Design review of a minibinder against a gammaproteobacterial globin domain

The target is a globin domain-containing protein from Gammaproteobacteria: MGITRDSKMIDKALIENSFEQAAETLGDITPLVYEQFFAQFPEAEELFNIKGPQFNADLKNKMVSDALYTFMEYLDTPEEVEIVFKYTIPQHVDLNIPMKYFTGLLSAVAQVVCDTTPDQDKAATSASWSALLAKFDALVVKYSTE

The starting design is a minibinder of 77 residues: MKTRSEEIEEFYEELIRLARSAVEELKRVGGSGDDEEERERAFRRIMRKFEEFIEEANVVFPGGRFFFYFVLIVLFN

Co-folded model of the target and the binder:
């Protein structure tokens, strides 16, 4: 007799391993992340065309690196990441910054990692990243209405 | 003695103060002139202040650069 439980949980090992594999395969993931992001939000490309190519590239890289750090921090200490969102998301609302770009960039990071994941692992890895993104989306909703 | 949560809160309170000051500076420069070079200089000055804050902080928490830069690139345009 078996009891099947259908659970959608973040698998920390899948998230960490998929990121490590993507970094090993691609090196710097930043160009692909912004390729995905601008494919979804082509009107956003102008926002990142502020300075010369070197400055813009450095800024883009730092934002992706920081997004990745935030994802990885959530795996260990989600309560600390919630404090980050508690303090920063209301500022986005107050300053009228489109939240679709915020969440869209995070989604682009996840997409690049999942696209790089070997086919046999892709379904499980994508499910885990989607669960992680759903947690971040819930935090955005929670602190956008305060 | 400060808890970990209090350290995170203090870091983000100061970061937000810096971000809002930067937003006001960019609005003042953008609203007062057509000189793109002046706006670019203000932007670089703001980024230096942010990086100095990061370098001087005892504890740097993830998300700070994402927040600060994202706010600035959206509001700069």
């Amino acid at each position: 007799m078996g009891i099947t439980r259908d659970s959608k949980m973040i698998d920390k090992a899948l998230i960490e391993n998929s990121f490590e594999q993507a970094a090993e395969t691609l090196g710097d993931i930043t160009p692909l992340v912004y390729e995905q992001f601008f494919a979804q939000f082509p009107e956003a490309e102008e926002l990142f065309n502020i300075k010369g190519p070197q400055f813009n590239a450095d800024l883009k890289n730092k934002m992706v690196s920081d997004a990745l750090y935030t994802f990885m921090e959530y795996l260990d200490t989600p309560e600390e990441v919630e404090i980050v969102f508690k303090y920063t998301i209301p500022q986005h609302v107050d300053l009228n910054i489109p939240m679709k770009y915020f969440t869209g960039l995070l989604s682009a990071v996840a997409q690049v990692v999942c696209d790089t994941t070997p086919d046999q692992d892709k379904a499980a890895t994508s499910a885990s990243w989607s669960a992680l993104l759903a947690k971040f989306d819930a935090l955005v909703v929670k602190y956008s209405t305060e | 003695m400060k808890t970990r949560s209090e350290e995170i809160e203090e870091f983000y309170e100061e970061l937000i103060r810096l971000a809002r000051s930067a937003v006001e500076e960019l609005k003042r420069v953008g609203g007062s002139g057509d000189d793109e070079e002046e706006r670019e200089r203000a932007f670089r000055r703001i980024m230096r202040k942010f990086e100095e804050f990061i370098e001087e902080a005892n504890v740097v928490f993830p998300g700070g650069r994402f927040f600060f830069y994202f706010v600035l690139i959206v509001l700069f345009n």

The site is mostly helical. Binder helix 1 runs along target E80, I83, V84, Y87, Q91, D94 and L95, while helix 2 meets target I50, K51 and F55. Helix 3, rich in aromatic residues, faces a largely nonpolar surface that includes target L59, M63, I97, Y101 and F102, with target D66 and T70 near the start of that helix.

All structures and binding outcomes here come from computation, not measurement. Each mutant carries a change to the binder and is compared with the reference, the best design up to that point, beginning with the starting design.

Mutant 1. I8H changes a helix 1 isoleucine that rests against target E80 and I83. The change is predicted to destabilize the complex severely. The mutant cannot be placed reliably on the target, so its contacts are unknown. A polar imidazole may be a poor substitute for a branched hydrocarbon beside I83.

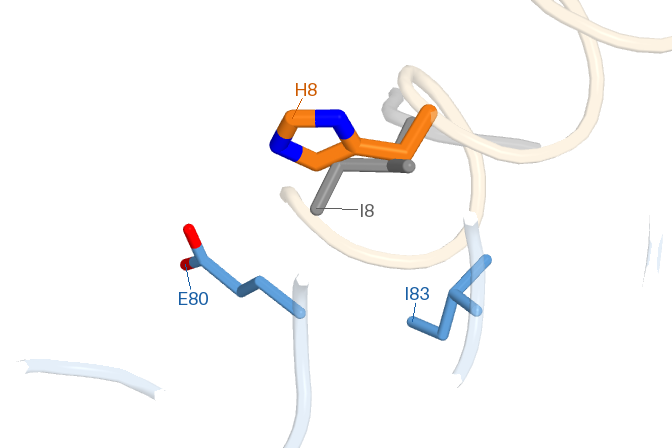
I8H overlaid on the reference pose near target E80 and I83, with the old side chain gray, the new one orange and target residues blue. The close-ups each come from a single predicted structure, whose polar contacts are dashed; a bond that most other predictions lack is treated as absent in the text.

Mutant 2. G63S adds a side chain early in helix 3, where the glycine backbone hydrogen bonds to target D66 and T70. Predicted affinity decreases. Serine touches target T70 and V84 but makes neither backbone bond, and farther away the salt bridge from binder R20 to target D94 is lost. Glycine probably allows a close approach that even a small side chain disturbs.

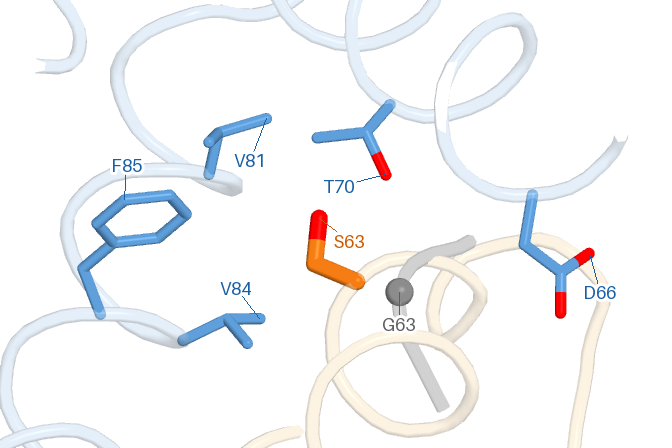
G63S with target D66, T70, V81, V84 and F85.

Mutant 3. P62K replaces the neighboring proline, which lies against target Y69, T70 and E73. This mutant is a poorer predicted binder. Lysine keeps only the contact with Y69 and forms no salt bridge with E73, while binder G63 and G64 lose their backbone bonds to target D66. The compact, rigid proline may shape the start of helix 3 in a way that a flexible lysine cannot.

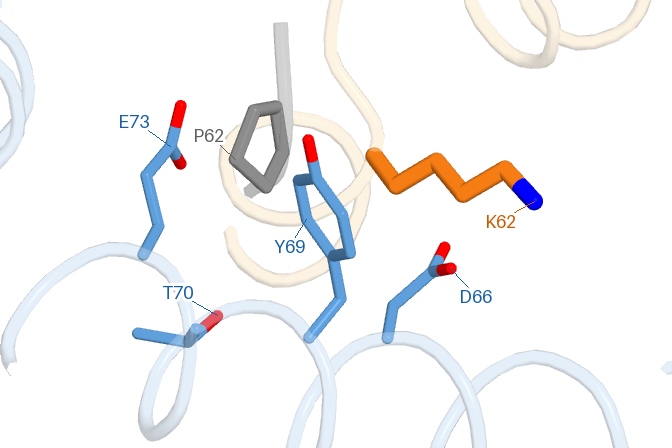
P62K with target D66, Y69, T70 and E73.

Mutant 4. Y12L changes a helix 1 tyrosine that contacts target V84, Y87 and T88. It is predicted to improve binding, and the mutant becomes the reference. Leucine keeps V84 and Y87 and trades T88 for I83, which suggests that a smaller aliphatic side chain fits this nonpolar patch better. Helix 3 adjusts too: binder R65 gains a salt bridge with target D66, and binder P62 now touches that aspartate. The backbone bonds from binder G63 and G64 to D66 disappear, so they seem dispensable.

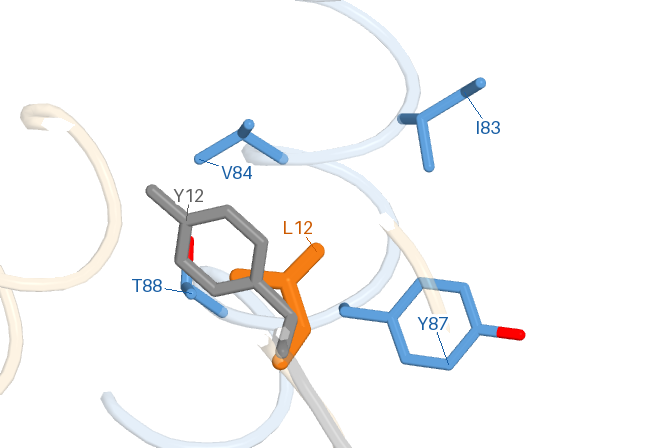
Y12L with target I83, V84, Y87 and T88.

Mutant 5. I16L, made with Y12L in place, alters the next turn of helix 1, where isoleucine sits against target Y87 and Q91. Predicted affinity decreases sharply. Leucine reaches the same residues, but binder R20 loses its hydrogen bond to target Q91 and its salt bridge with target D94, and binder F67 also leaves Q91. New contacts from binder F61 to target E73, E80 and V81 suggest that moving the side-chain branch shifts how the binder sits.

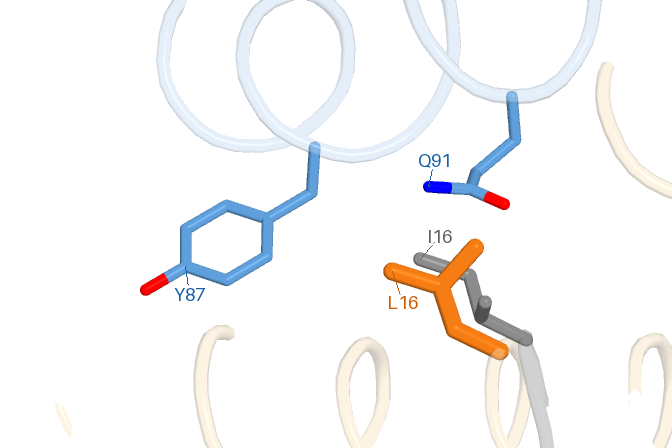
I16L with target Y87 and Q91.

Mutant 6. R65S shortens the helix 3 arginine that lies along target D66 and forms a salt bridge with it. The change is expected to hurt a great deal. Serine hydrogen bonds to D66, but binder P62 loses contact with that residue and binder F67 with target Q91. A short, neutral hydroxyl apparently cannot replace the charge and the long contact surface of arginine.

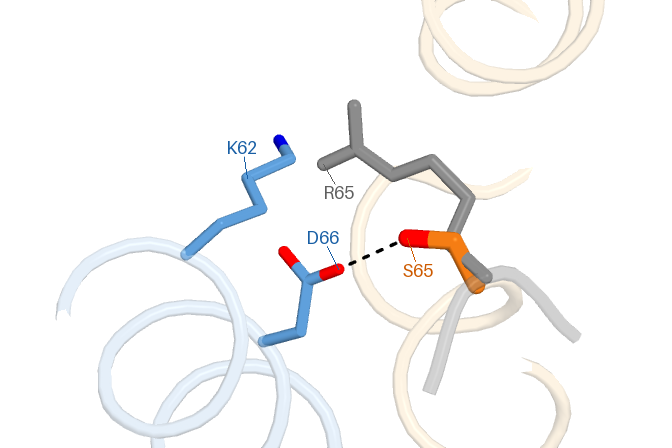
R65S with target K62 and D66.

Mutant 7. L12I puts an isomer in place of the leucine that touches target I83, V84 and Y87. The result is a much poorer predicted binder. Isoleucine keeps V84 and Y87 but misses I83, as tyrosine does. Binder E13 also loses target Y87, and binder P62 loses target D66, although binder E51 gains a salt bridge with target K62. Shape seems to matter more here than hydrophobicity alone: branching next to the backbone may keep isoleucine from reaching across the patch.

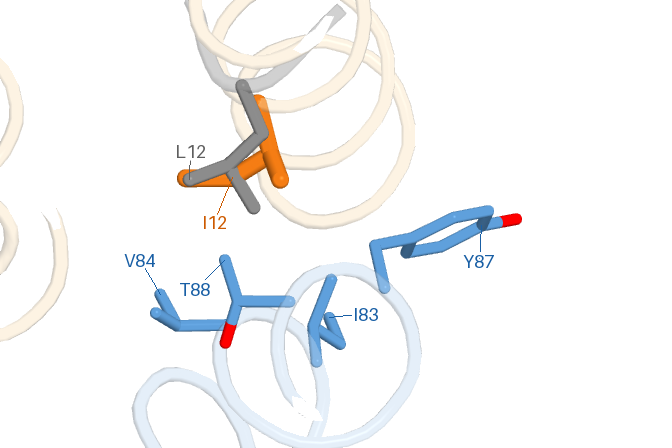
L12I with target I83, V84, Y87 and T88.

Mutant 8. F43M changes the helix 2 phenylalanine that sits against target I50, K51 and F55. It is predicted to impair binding. Methionine makes no lasting contact with the target, and the nearby salt bridge between binder E40 and target K51 disappears. The broad, rigid ring probably spans this patch in a way that a thin, flexible chain does not.

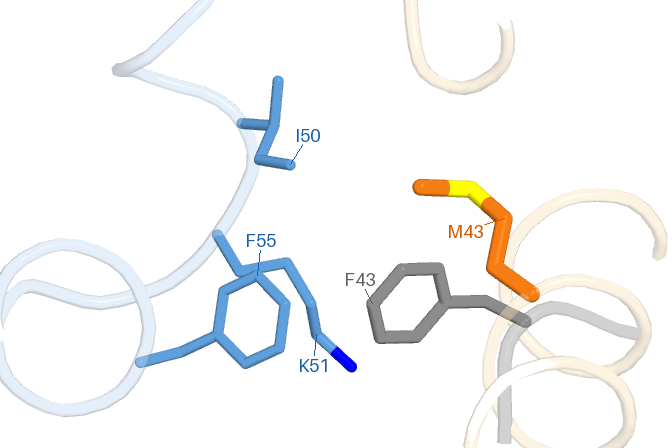
F43M with target I50, K51 and F55.

Mutant 9. G63L places a larger, nonpolar side chain at the glycine whose backbone, in the current reference, hydrogen bonds to target T70. The change is predicted to destabilize the complex. Leucine reaches target T70, V84, F85 and F102, but the backbone bond is gone and binder F66 loses target L106. As with serine, the added contacts do not seem to repay the loss of glycine's close approach to T70.

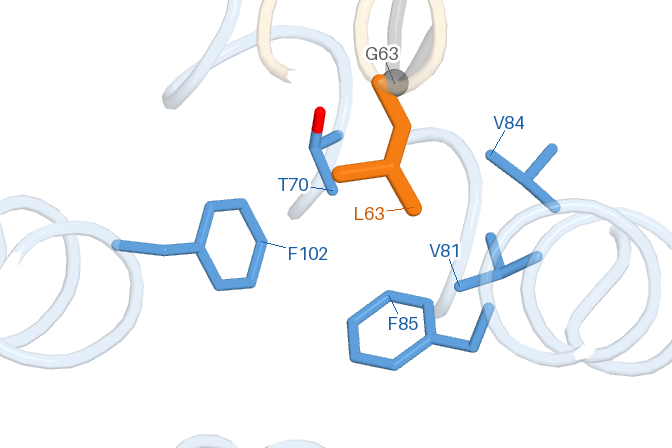
G63L with target T70, V81, V84, F85 and F102.

Mutant 10. F66M changes a helix 3 phenylalanine that contacts target M63, F102, L105 and L106. Predicted affinity increases, and the change is carried forward to make Y12L/F66M the reference. Methionine keeps F102 and touches target D66 and A67, giving up M63, L105 and L106. The contacts alone do not explain the gain. One possibility is that a flexible, nonpolar chain settles into this space with less strain than a ring.

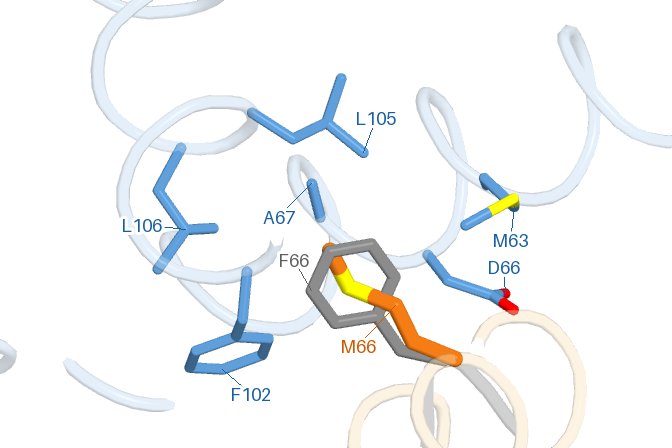
F66M with target M63, D66, A67, F102, L105 and L106.

Mutant 11. P62K is now made on Y12L/F66M, where the proline rests against target D66, Y69 and E73. It is predicted to impair binding severely. Lysine still touches D66 and Y69, but meets E73 only through a backbone hydrogen bond, and binder E13 loses target Y87. Again no salt bridge forms with E73, and the result fits the idea that proline's shape is worth more here than a positive charge.

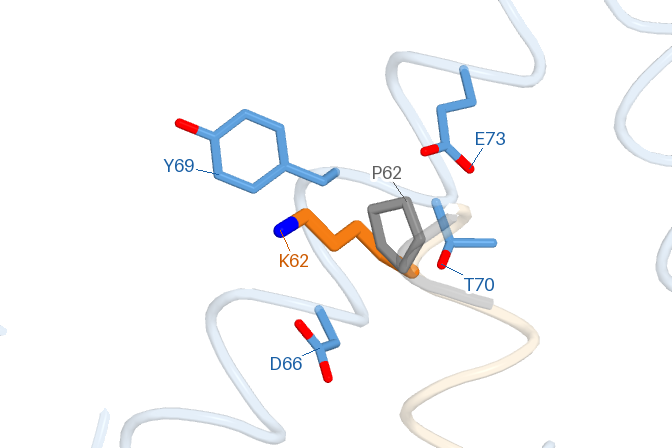
P62K on Y12L/F66M, with target D66, Y69, T70 and E73.

Mutant 12. I16L is also repeated on this reference, where the isoleucine still contacts target Y87 and Q91. The change is expected to hurt. Leucine keeps both partners, while binder E13 loses target Y87 and binder E40 gains contact with target K51. The bonds from binder R20 survive this time, so their loss cannot be the whole explanation for mutant 5. Isoleucine's shape probably seats helix 1 better, though the contacts do not show how.

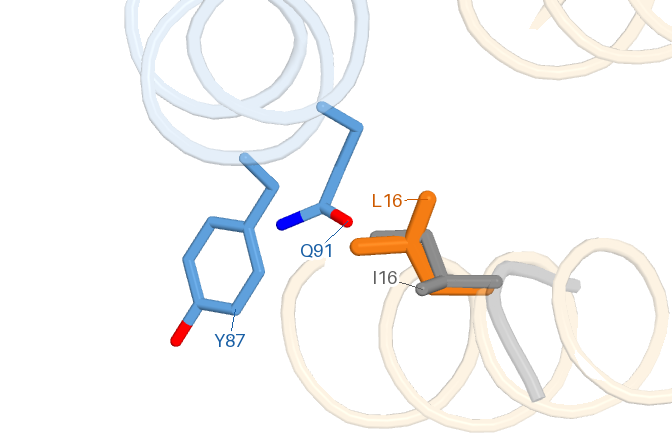
I16L on Y12L/F66M, with target Y87 and Q91.

Mutant 13. R44K exchanges one basic residue for another in helix 2, where the arginine has no persistent contact with the target. Predicted affinity is essentially unchanged, and the reference stays. Lysine does not engage the target either, so a swap that preserves the charge probably leaves the interface undisturbed.

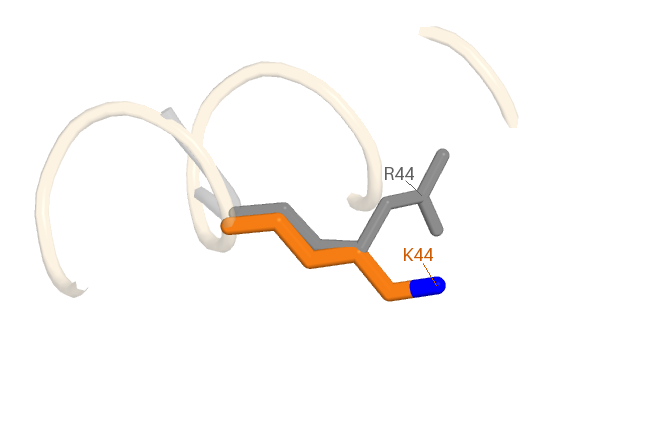
R44K, with no target residue near enough to be drawn.

Mutant 14. R65S is made on Y12L/F66M, where the arginine still lies against target D66 and forms the salt bridge. Predicted affinity decreases steeply. As in mutant 6, serine hydrogen bonds to D66, while binder P62 loses D66 and binder F67 loses target Q91. Binder F61 and F67 gain target V84, and binder M66 gains target L106, apparently without compensating. The repeated pattern suggests that the arginine helps hold helix 3 in position.

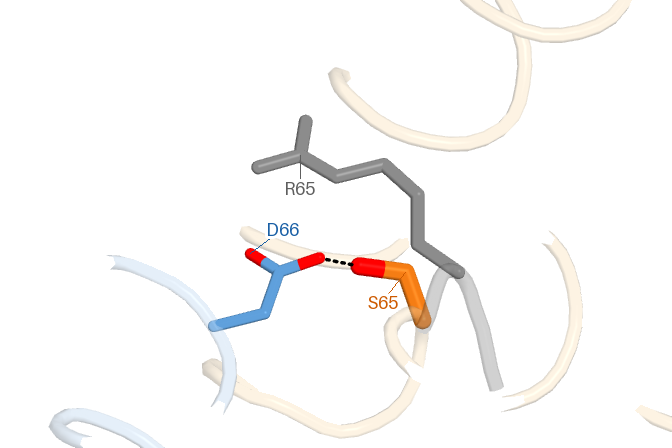
R65S on Y12L/F66M, with target D66.

Mutant 15. F67S removes a helix 3 ring that contacts target T88, Q91, H92 and L95. This mutant is a poorer predicted binder. Serine keeps T88 and hydrogen bonds to H92 through both its side chain and its backbone, but reaches neither Q91 nor L95. Binder R20 also loses its bonds to target Q91 and D94. The new polar bonds apparently do not make up for the surface that the ring covers.

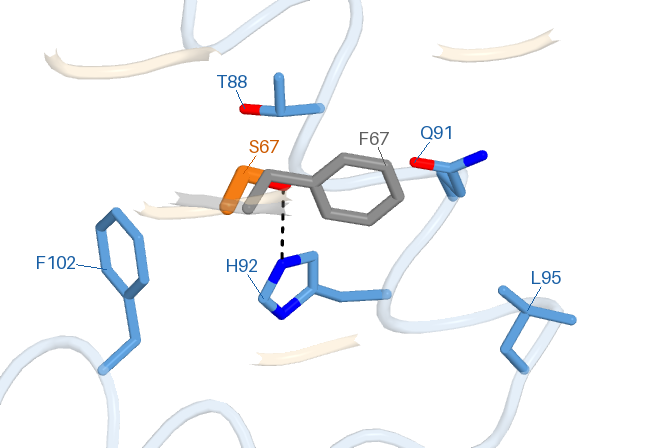
F67S with target T88, Q91, H92, L95 and F102.

Mutant 16. F67M puts a flexible, nonpolar chain in place of the same ring against target T88, Q91, H92 and L95. It is predicted to destabilize the complex greatly. Methionine keeps T88 and H92, with a backbone hydrogen bond to the latter, and turns toward target F85 and F102. Like serine, it leaves Q91 and L95, so covering that side of the site is probably what the ring contributes. The contacts do not explain why methionine fares worse than serine.

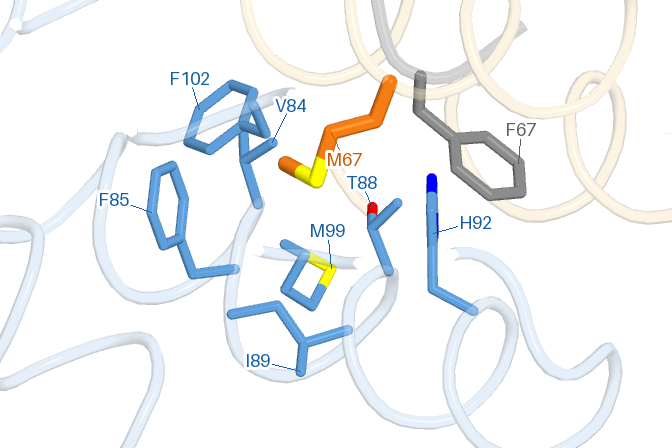
F67M with target V84, F85, T88, I89, H92, M99 and F102.

The best design overall is Y12L/F66M. It is a far better predicted binder than the starting design, and its interface is modelled with confidence. Its sequence is: MKTRSEEIEEFLEELIRLARSAVEELKRVGGSGDDEEERERAFRRIMRKFEEFIEEANVVFPGGRMFFYFVLIVLFN

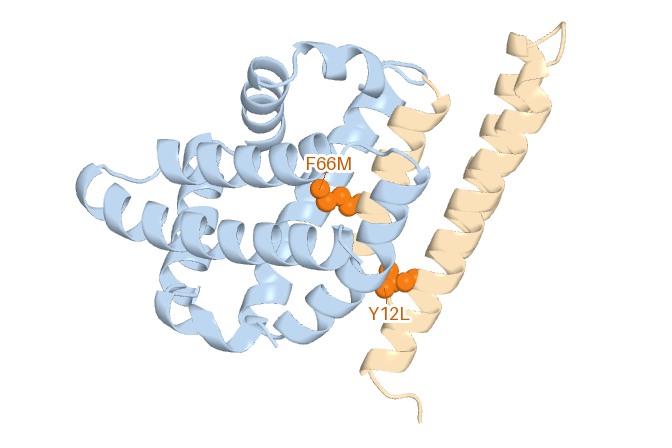
The whole final complex, with the target pale blue, the binder pale orange and the side chains changed by Y12L/F66M as orange spheres.

Along binder helix 1, the predictions favor aliphatic side chains of particular shapes: isoleucine at position 8 against target E80 and I83, leucine at 12 against target I83, V84 and Y87, and isoleucine at 16 against target Y87 and Q91. In helix 2 they favor phenylalanine at 43 over target I50, K51 and F55, while position 44 accepts either arginine or lysine.

In binder helix 3, they favor proline at 62 and glycine at 63 near target E73 and T70, arginine at 65 to pair with target D66, methionine at 66 beside target A67 and F102, and phenylalanine at 67 reaching target Q91 and L95. Binder R4 and R20 form modelled salt bridges with target E80 and D94, and binder Y69, F70, V71, I73, V74 and F76 supply much of the remaining nonpolar contact, but none of these is tested by a change.

The predictions argue against histidine at binder position 8, swapping leucine and isoleucine at 12 or 16, lysine at 62, adding a side chain at 63, and trading R65 or F67 for serine and its hydrogen bonds. Replacing phenylalanine with methionine is expected to help at 66 but to hurt at 43 and 67, so each ring needs to be judged against its own patch of the target.